Interviewer: The target, a bacterial Rieske domain-containing protein, presents hydrophobic side chains close to charged arginines and exposed backbone. How does a nanobody cover the greasy parts while satisfying the polar ones?

The target sequence is: MDHVKMAHVSEFQEERYKTITLLGRHIGIFRRDDGSFFAVEISCKHQGANLLAGYHGGTIVACPRHYWQYDLESGHCLNHESVPLRHYGVRREGDDILVTITPVD

The starting nanobody is: QVQLVESGGGLVQPGGSLRLSCAASGFTSDHTYLYHMGWFRQAPGQGLEAVAAISGADGKAYYADSVKGRFTISRDNSKNTLYLQMNSLRAEDTAVYYCAAEVVDPYDPGRPRIYWGQGTLVTVSS

Backbone model:
């Protein structure tokens, strides 16, 4: 899988996350408590709303439109039948954070 | 089979401009669409970097912070051609620029495929 540099670890000192776009898709890069990272799509599977609207932390988010709830780490929708949010591979090269161009799951 | 052909690279002085083109062809399915197209670049000894993208759904453009205000992505749907207008070029813009297209397969719409061009070299040097 090809990787693209999308972030630097210094960007996650105050905020535990960064939003990026990759080929027009909206992706969140999140730092875990142990210092590892994961990347997941952040558009609601229902109508594409921003799942991080008003986000302040944690791994459970709710879509602002129809309150579809997702676990960002697993990608699963918790209160509706839905395909899960797709994850992107994350690799560190020194302090650079690289993300795969296509989903890995 | 989708094919992407880039053109427009070359040698340019700092502060100059170039326009890259990427022509897409080779569609074999009635319902295969170019959903998103974008430009990536790789400078010597560096990893691949996303430069700009444009959504096929609503035409919204996205840019890396390093190129905002200097580069403009656009798409001519009638010609299936993607453009990157690069203004105020700097030495750090020197790279091979790659066109990429995300294609939706109607038989597997959850797993888009990415097609790549062969790249076009942009050198910004006095």
């Amino acid at each position: 899988m090809d990787h693209v540099k999308m972030a630097h670890v210094s960007e996650f000192q105050e905020e535990r996350y960064k939003t990026i776009t990759l080929l027009g898709r909206h992706i969140g890069i999140f730092r875990r408590d142990d210092g590892s990272f994961f990347a997941v799509e952040i558009s609601c599977k229902h109508q594409g709303a921003n799942l991080l609207a008003g986000y302040h932390g944690g791994t459970i988010v709710a879509c602002p439109r129809h309150y579809w709830q997702y676990d960002l780490e697993s990608g699963h929708c918790l209160n509706h039948e839905s395909v899960p949010l797709r994850h992107y591979g994350v690799r560190r090269e020194g302090d650079d954070i690289l993300v795969t161009i296509t989903p890995v799951d | 089979q989708v094919q992407l052909v880039e053109s427009g690279g070359g040698l340019v002085q700092p502060g100059g401009s170039l326009r890259l083109s990427c022509a897409a062809s080779g569609f074999t399915s009635d319902h295969t669409y170019l959903y998103h197209m974008g430009w990536f670049r790789q400078a010597p000894g560096q990893g691949l970097e996303a430069v700009a993208a444009i959504s096929g759904a609503d035409g919204k453009a996205y840019y890396a912070d390093s190129v905002k205000g200097r580069f403009t992505i656009s798409r001519d749907n009638s010609k299936n051609t993607l453009y990157l207008q690069m203004n105020s070029l700097r030495a750090e813009d020197t790279a091979v620029y790659y066109c990429a297209a995300e294609v939706v397969d109607p038989y597997d719409p959850g797993r888009p495929r990415i097609y790549w061009g062969q790249g076009t070299l942009v050198t910004v040097s006095s």

Designer: Everything we say about binding comes from computed structures and outcomes, with nothing measured. Numbering is sequential along each chain, not an antibody scheme.

Initially, binder residues H36, F40, A53 and I114 surround the target's loop residue L23. Binder E102 forms a salt bridge with target R25, and binder L48 pairs backbones with target K5.

Interviewer: What does G110→W do in CDR3?

Designer: This variant is predicted to bind more tightly and becomes the incumbent. Glycine offers only a backbone hydrogen bond to target R86. Tryptophan keeps it, lies against target V83 and R86, and hydrogen-bonds to the backbone of target D105. The broad indole probably outweighs a loss elsewhere: binder H36 gives up its hydrogen bond to target L23 and its packing against L23 and G24.

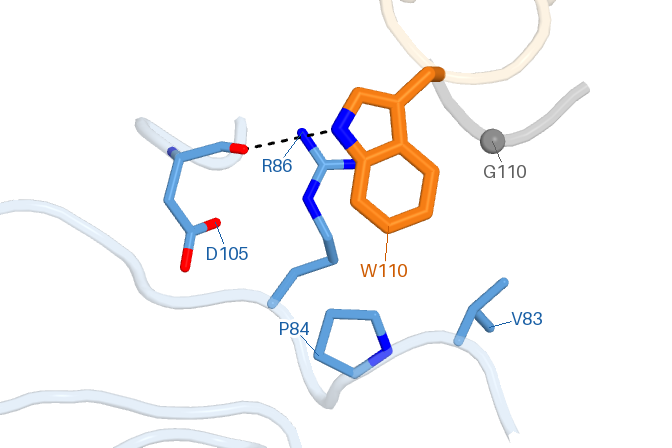
G110→W, with the old side chain gray, the new one orange, and target V83, P84, R86 and D105 blue. Dashes in these pictures mark polar contacts in a single prediction; some don't hold up in repeat predictions, and the text doesn't count them.

Interviewer: And H36→Y, in CDR1?

Designer: It is predicted to destabilize the complex severely. The incumbent's histidine only grazes target L23, and with tyrosine no reliable binding arrangement emerges. The larger ring may not fit its present surroundings.

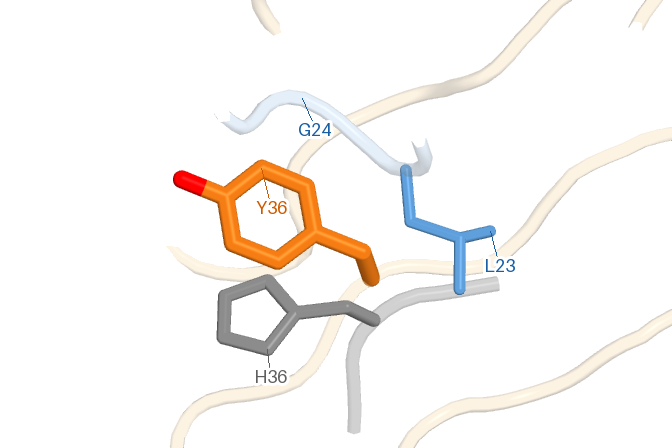
H36→Y beside target L23 and G24.

Interviewer: What about A53→V, in CDR2?

Designer: Much weaker binding is predicted. Alanine's methyl rests against target L23, whereas the valine variant cannot be placed with confidence. I infer that there is little room for branching.

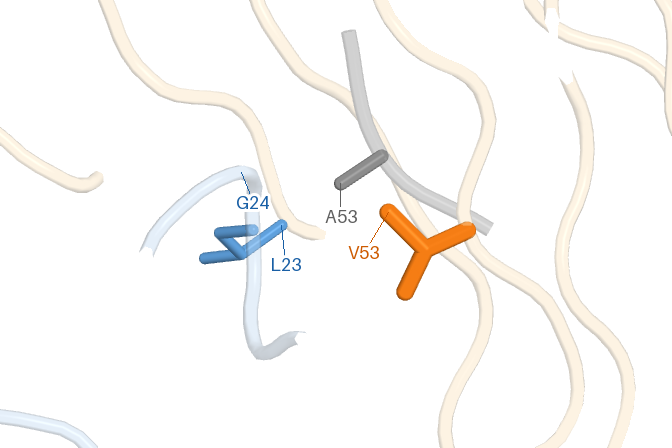
A53→V with target L23 and G24.

Interviewer: How does A53→I + Y62→S fare?

Designer: The pair is predicted to destabilize the complex greatly, leaving its geometry uncertain. Isoleucine adds bulk beside target L23, while serine removes a CDR2 ring that covers target T21, G24 and H26. Either could be responsible.

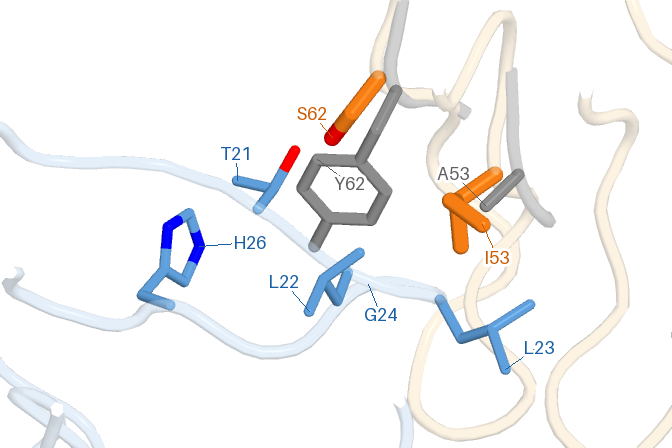
A53→I + Y62→S overlaid on the incumbent's pose, with target T21, L23, G24 and H26.

Interviewer: And M37→Y + E102→W, spanning CDR1 and CDR3?

Designer: That variant is predicted to bind far more weakly, with no dependable pose. Methionine only brushes target L23, but glutamate pairs with target R25 and contacts T102. Trading that charge for a bulky indole may be costly, though this variant cannot separate the edits.

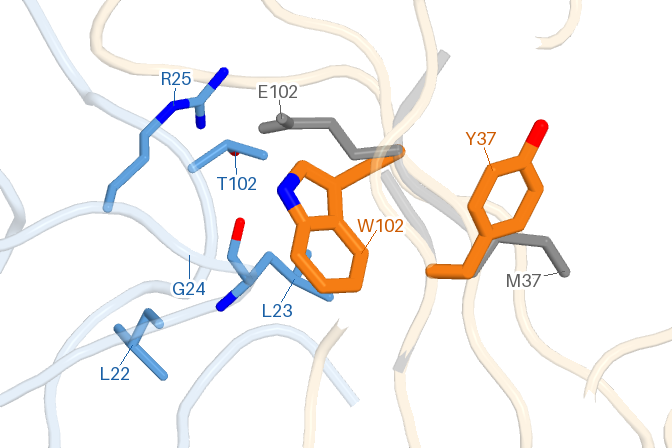
M37→Y + E102→W overlaid on the incumbent's pose, with target L23, R25 and T102.

Interviewer: What comes of H36→Y + V104→T?

Designer: Strong destabilization is predicted, and the docking is unresolved. Binder V104, in CDR3, has no consistent target contact, and making it polar does not rescue the tyrosine near target L23.

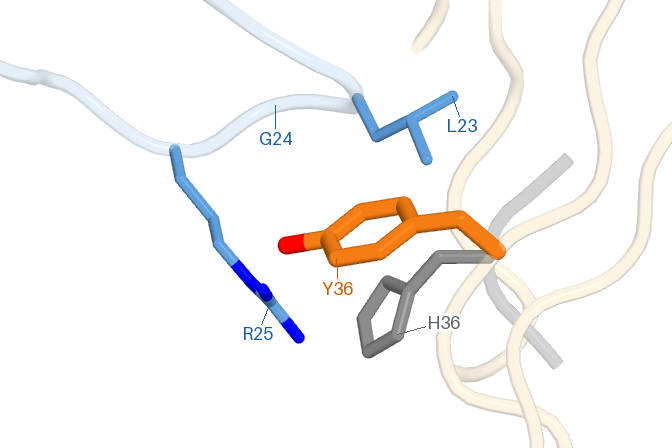
The H36→Y edit of this pair, with target L23, G24 and R25.

Interviewer: And H36→I + I114→V?

Designer: This one is expected to bind much more weakly. A branched side chain replaces the histidine by target L23, and the CDR3 isoleucine lying against target I101 and T102 is shortened. Without a trustworthy pose or either single edit, the cause stays open.

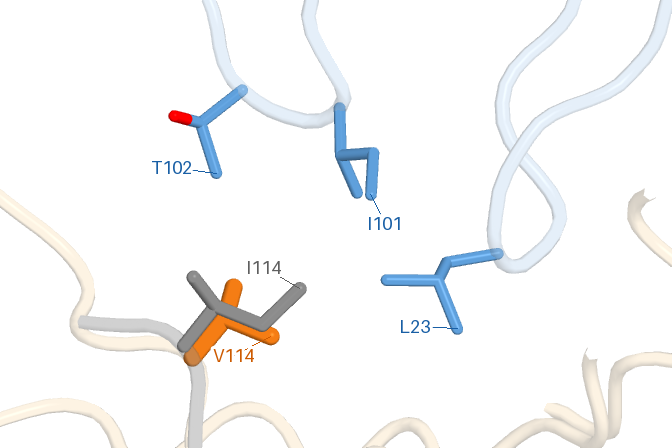
The I114→V edit overlaid on the incumbent's pose, with target L23, I101 and T102.

Interviewer: What happens with G38→L + E102→D?

Designer: Together they are predicted to destabilize the complex sharply, and no clear binding mode remains. Leucine may crowd the spot where the CDR1 glycine skims target L23. Aspartate keeps glutamate's charge but might not reach target R25.

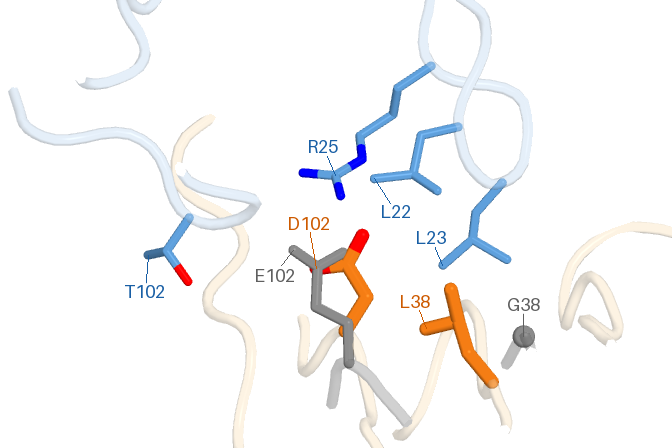
G38→L + E102→D with target L22, L23, R25 and T102.

Interviewer: And A53→I by itself?

Designer: It is predicted to bind far more weakly, again without a credible placement. So isoleucine is harmful even with binder Y62 intact. Like valine, it suggests that the space against target L23 suits a methyl group.

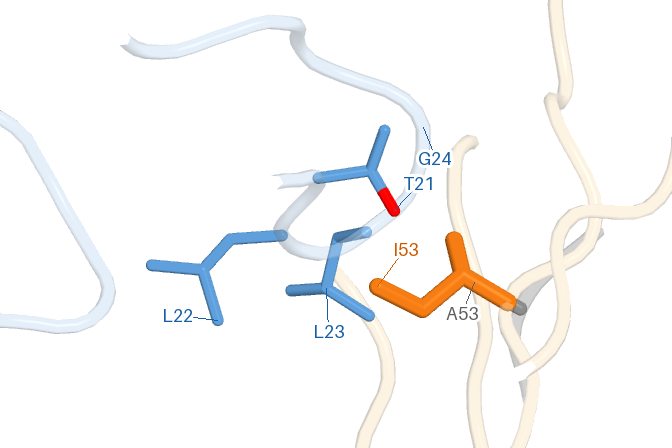
A53→I overlaid on the incumbent's pose, with target T21, L22, L23 and G24.

Interviewer: What about M37→Y alone?

Designer: Predicted binding is essentially unchanged, so the incumbent stays. Either side chain merely brushes target L23. Binder H36 gains packing against that leucine, while binder F40 loses contact with target I101. This points to E102→W, alone or in combination, as the earlier pair's problem.

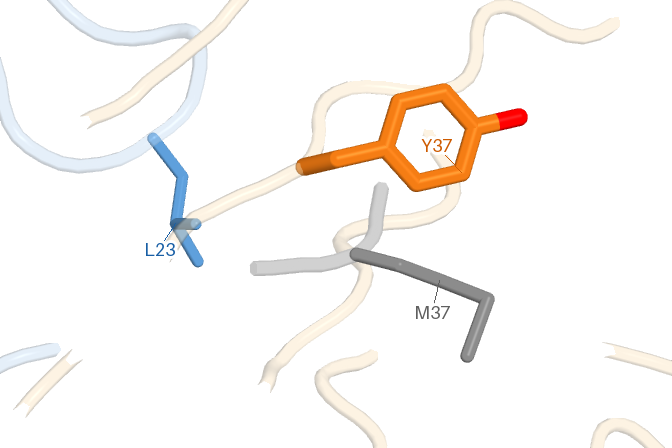
M37→Y near target L23.

Interviewer: And L34→D, in CDR1?

Designer: The complex is predicted to be about as stable, and the edit is not kept. Neither residue consistently reaches the target. Elsewhere, binder H36 and A50 gain contacts with target L23 and M6 respectively, and binder F40 loses target I101.

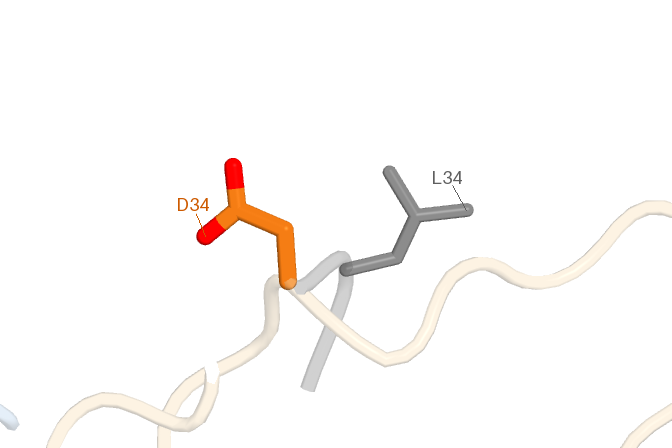
L34→D, with the earlier binder overlaid on the new pose and no target residue close enough to draw.

Interviewer: How does I114→W fare?

Designer: It is predicted to destabilize the complex greatly. Isoleucine fits against target I101 and T102, while the tryptophan variant finds no convincing position. The indole is plausibly too large there.

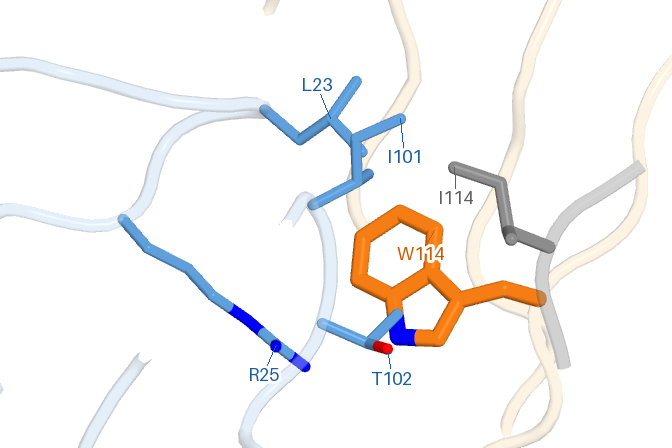
I114→W with target L23, R25, I101 and T102.

Interviewer: What about H36→Y + E102→Y?

Designer: The pair is predicted to stabilize the complex, and both edits join W110 in the incumbent. Binder Y36 lies against target L23 and G24, where histidine made only glancing contact. Binder Y102 gives up the salt bridge but hydrogen-bonds to target R25 and packs against L23, R25 and T102. Binder P112 also gains contact with target P103.

Tyrosine offers both a ring for packing and a hydroxyl for arginine, which seems to suit this mixed surface. Since H36→Y alone is strongly unfavorable, its effect apparently depends on position 102. No variant shows what E102→Y does alone.

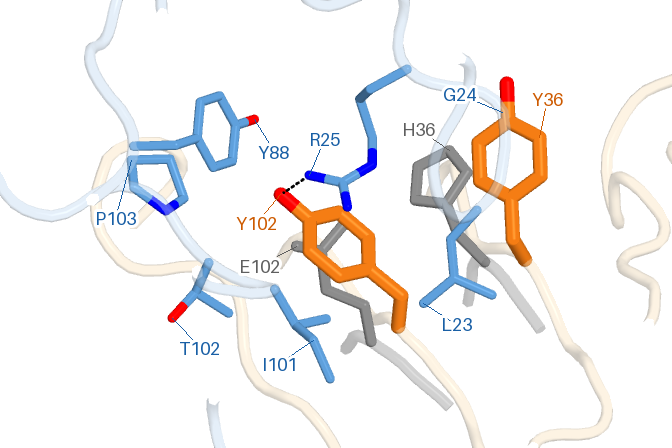
H36→Y + E102→Y with target L23, G24, R25, T102 and P103.

Interviewer: And L34→D + V103→L?

Designer: Tighter binding is predicted, making this the incumbent. Neither position holds a lasting target contact before or after, so the contacts do not explain it. L34→D was neutral earlier, which hints at the CDR3 leucine, but the background has changed and neither edit can take sole credit.

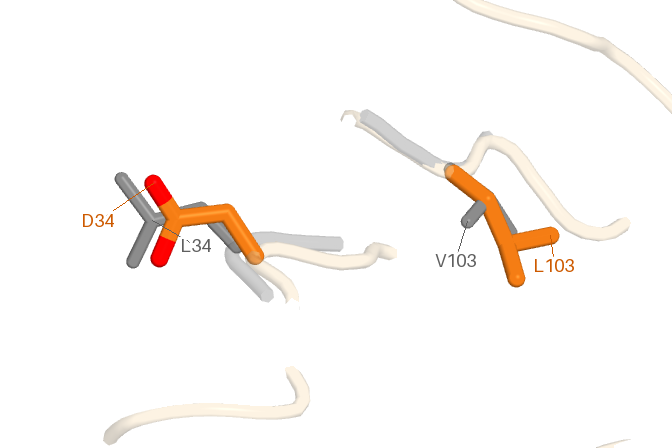
L34→D + V103→L, with no target residue near enough to draw.

Interviewer: What does W110→R + I114→A do?

Designer: The variant is predicted to bind much more weakly. Arginine keeps the backbone hydrogen bond to target R86 but loses tryptophan's packing against target V83, P84 and R86. Alanine scarcely reaches target I101, which isoleucine covers. Both losses probably matter, in unknown shares.

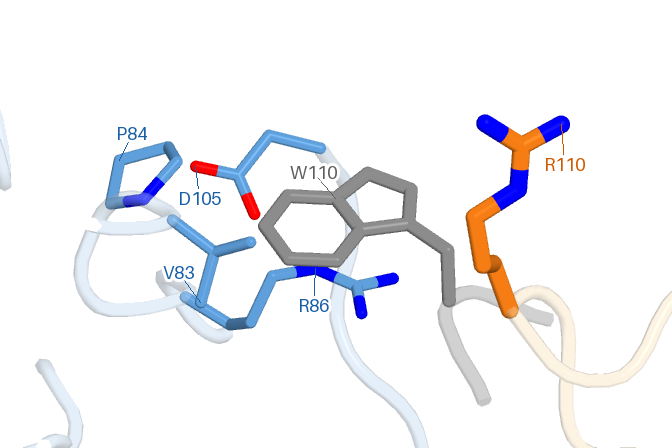
The W110→R edit with target V83, P84, R86 and D105.

Interviewer: And W110→R + P112→S?

Designer: These edits are predicted to destabilize the complex, though less severely. Arginine now only grazes target R86, without tryptophan's packing or the backbone bond, and the like charges may repel. Serine loses the CDR3 proline's contacts with target T102 and P103. Again, neither effect is isolated.

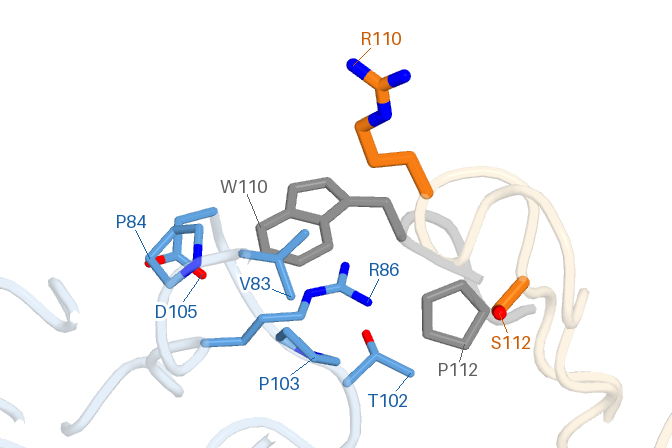
W110→R + P112→S with target V83, P84, R86, T102 and P103.

Interviewer: Which design comes out best overall?

Designer: The one carrying L34→D + H36→Y + E102→Y + V103→L + G110→W. It is predicted to bind far more tightly than the start, with a confidently modelled interface.

Its sequence is: QVQLVESGGGLVQPGGSLRLSCAASGFTSDHTYDYYMGWFRQAPGQGLEAVAAISGADGKAYYADSVKGRFTISRDNSKNTLYLQMNSLRAEDTAVYYCAAYLVDPYDPWRPRIYWGQGTLVTVSS

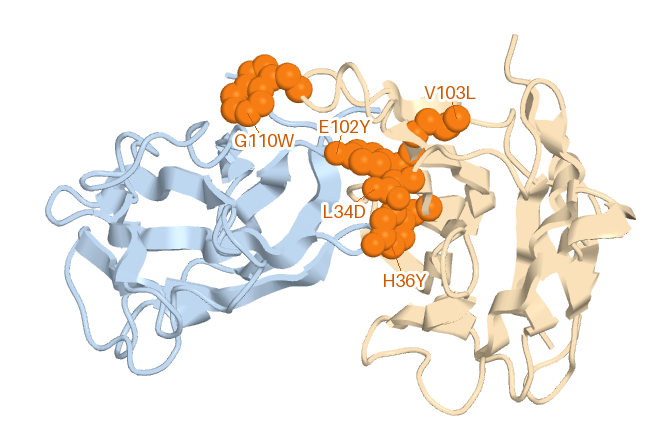
The final complex, with the target pale blue, the binder pale orange and the changed side chains as orange spheres.

Interviewer: So what does this target want from a binder?

Designer: The predictions favor enclosing target L23 with binder F40, a small A53, and tyrosines at 36 and 102 together, the latter also hydrogen-bonding to target R25. They favor tryptophan at binder 110 across target V83, P84 and R86, with compact nonpolar P112 and I114 along target I101 to P103. Binder Y62 covers target T21 and G24, framework Y98 and W116 meet target M1, and binder L48 keeps its backbone bond to target K5.

On the binder, they argue against branching at 53, Y36 while 102 is still glutamate, and tryptophan at 114. Combinations that put arginine at 110, put tryptophan or aspartate at 102, or shrink 62, 112 or 114 are also disfavored.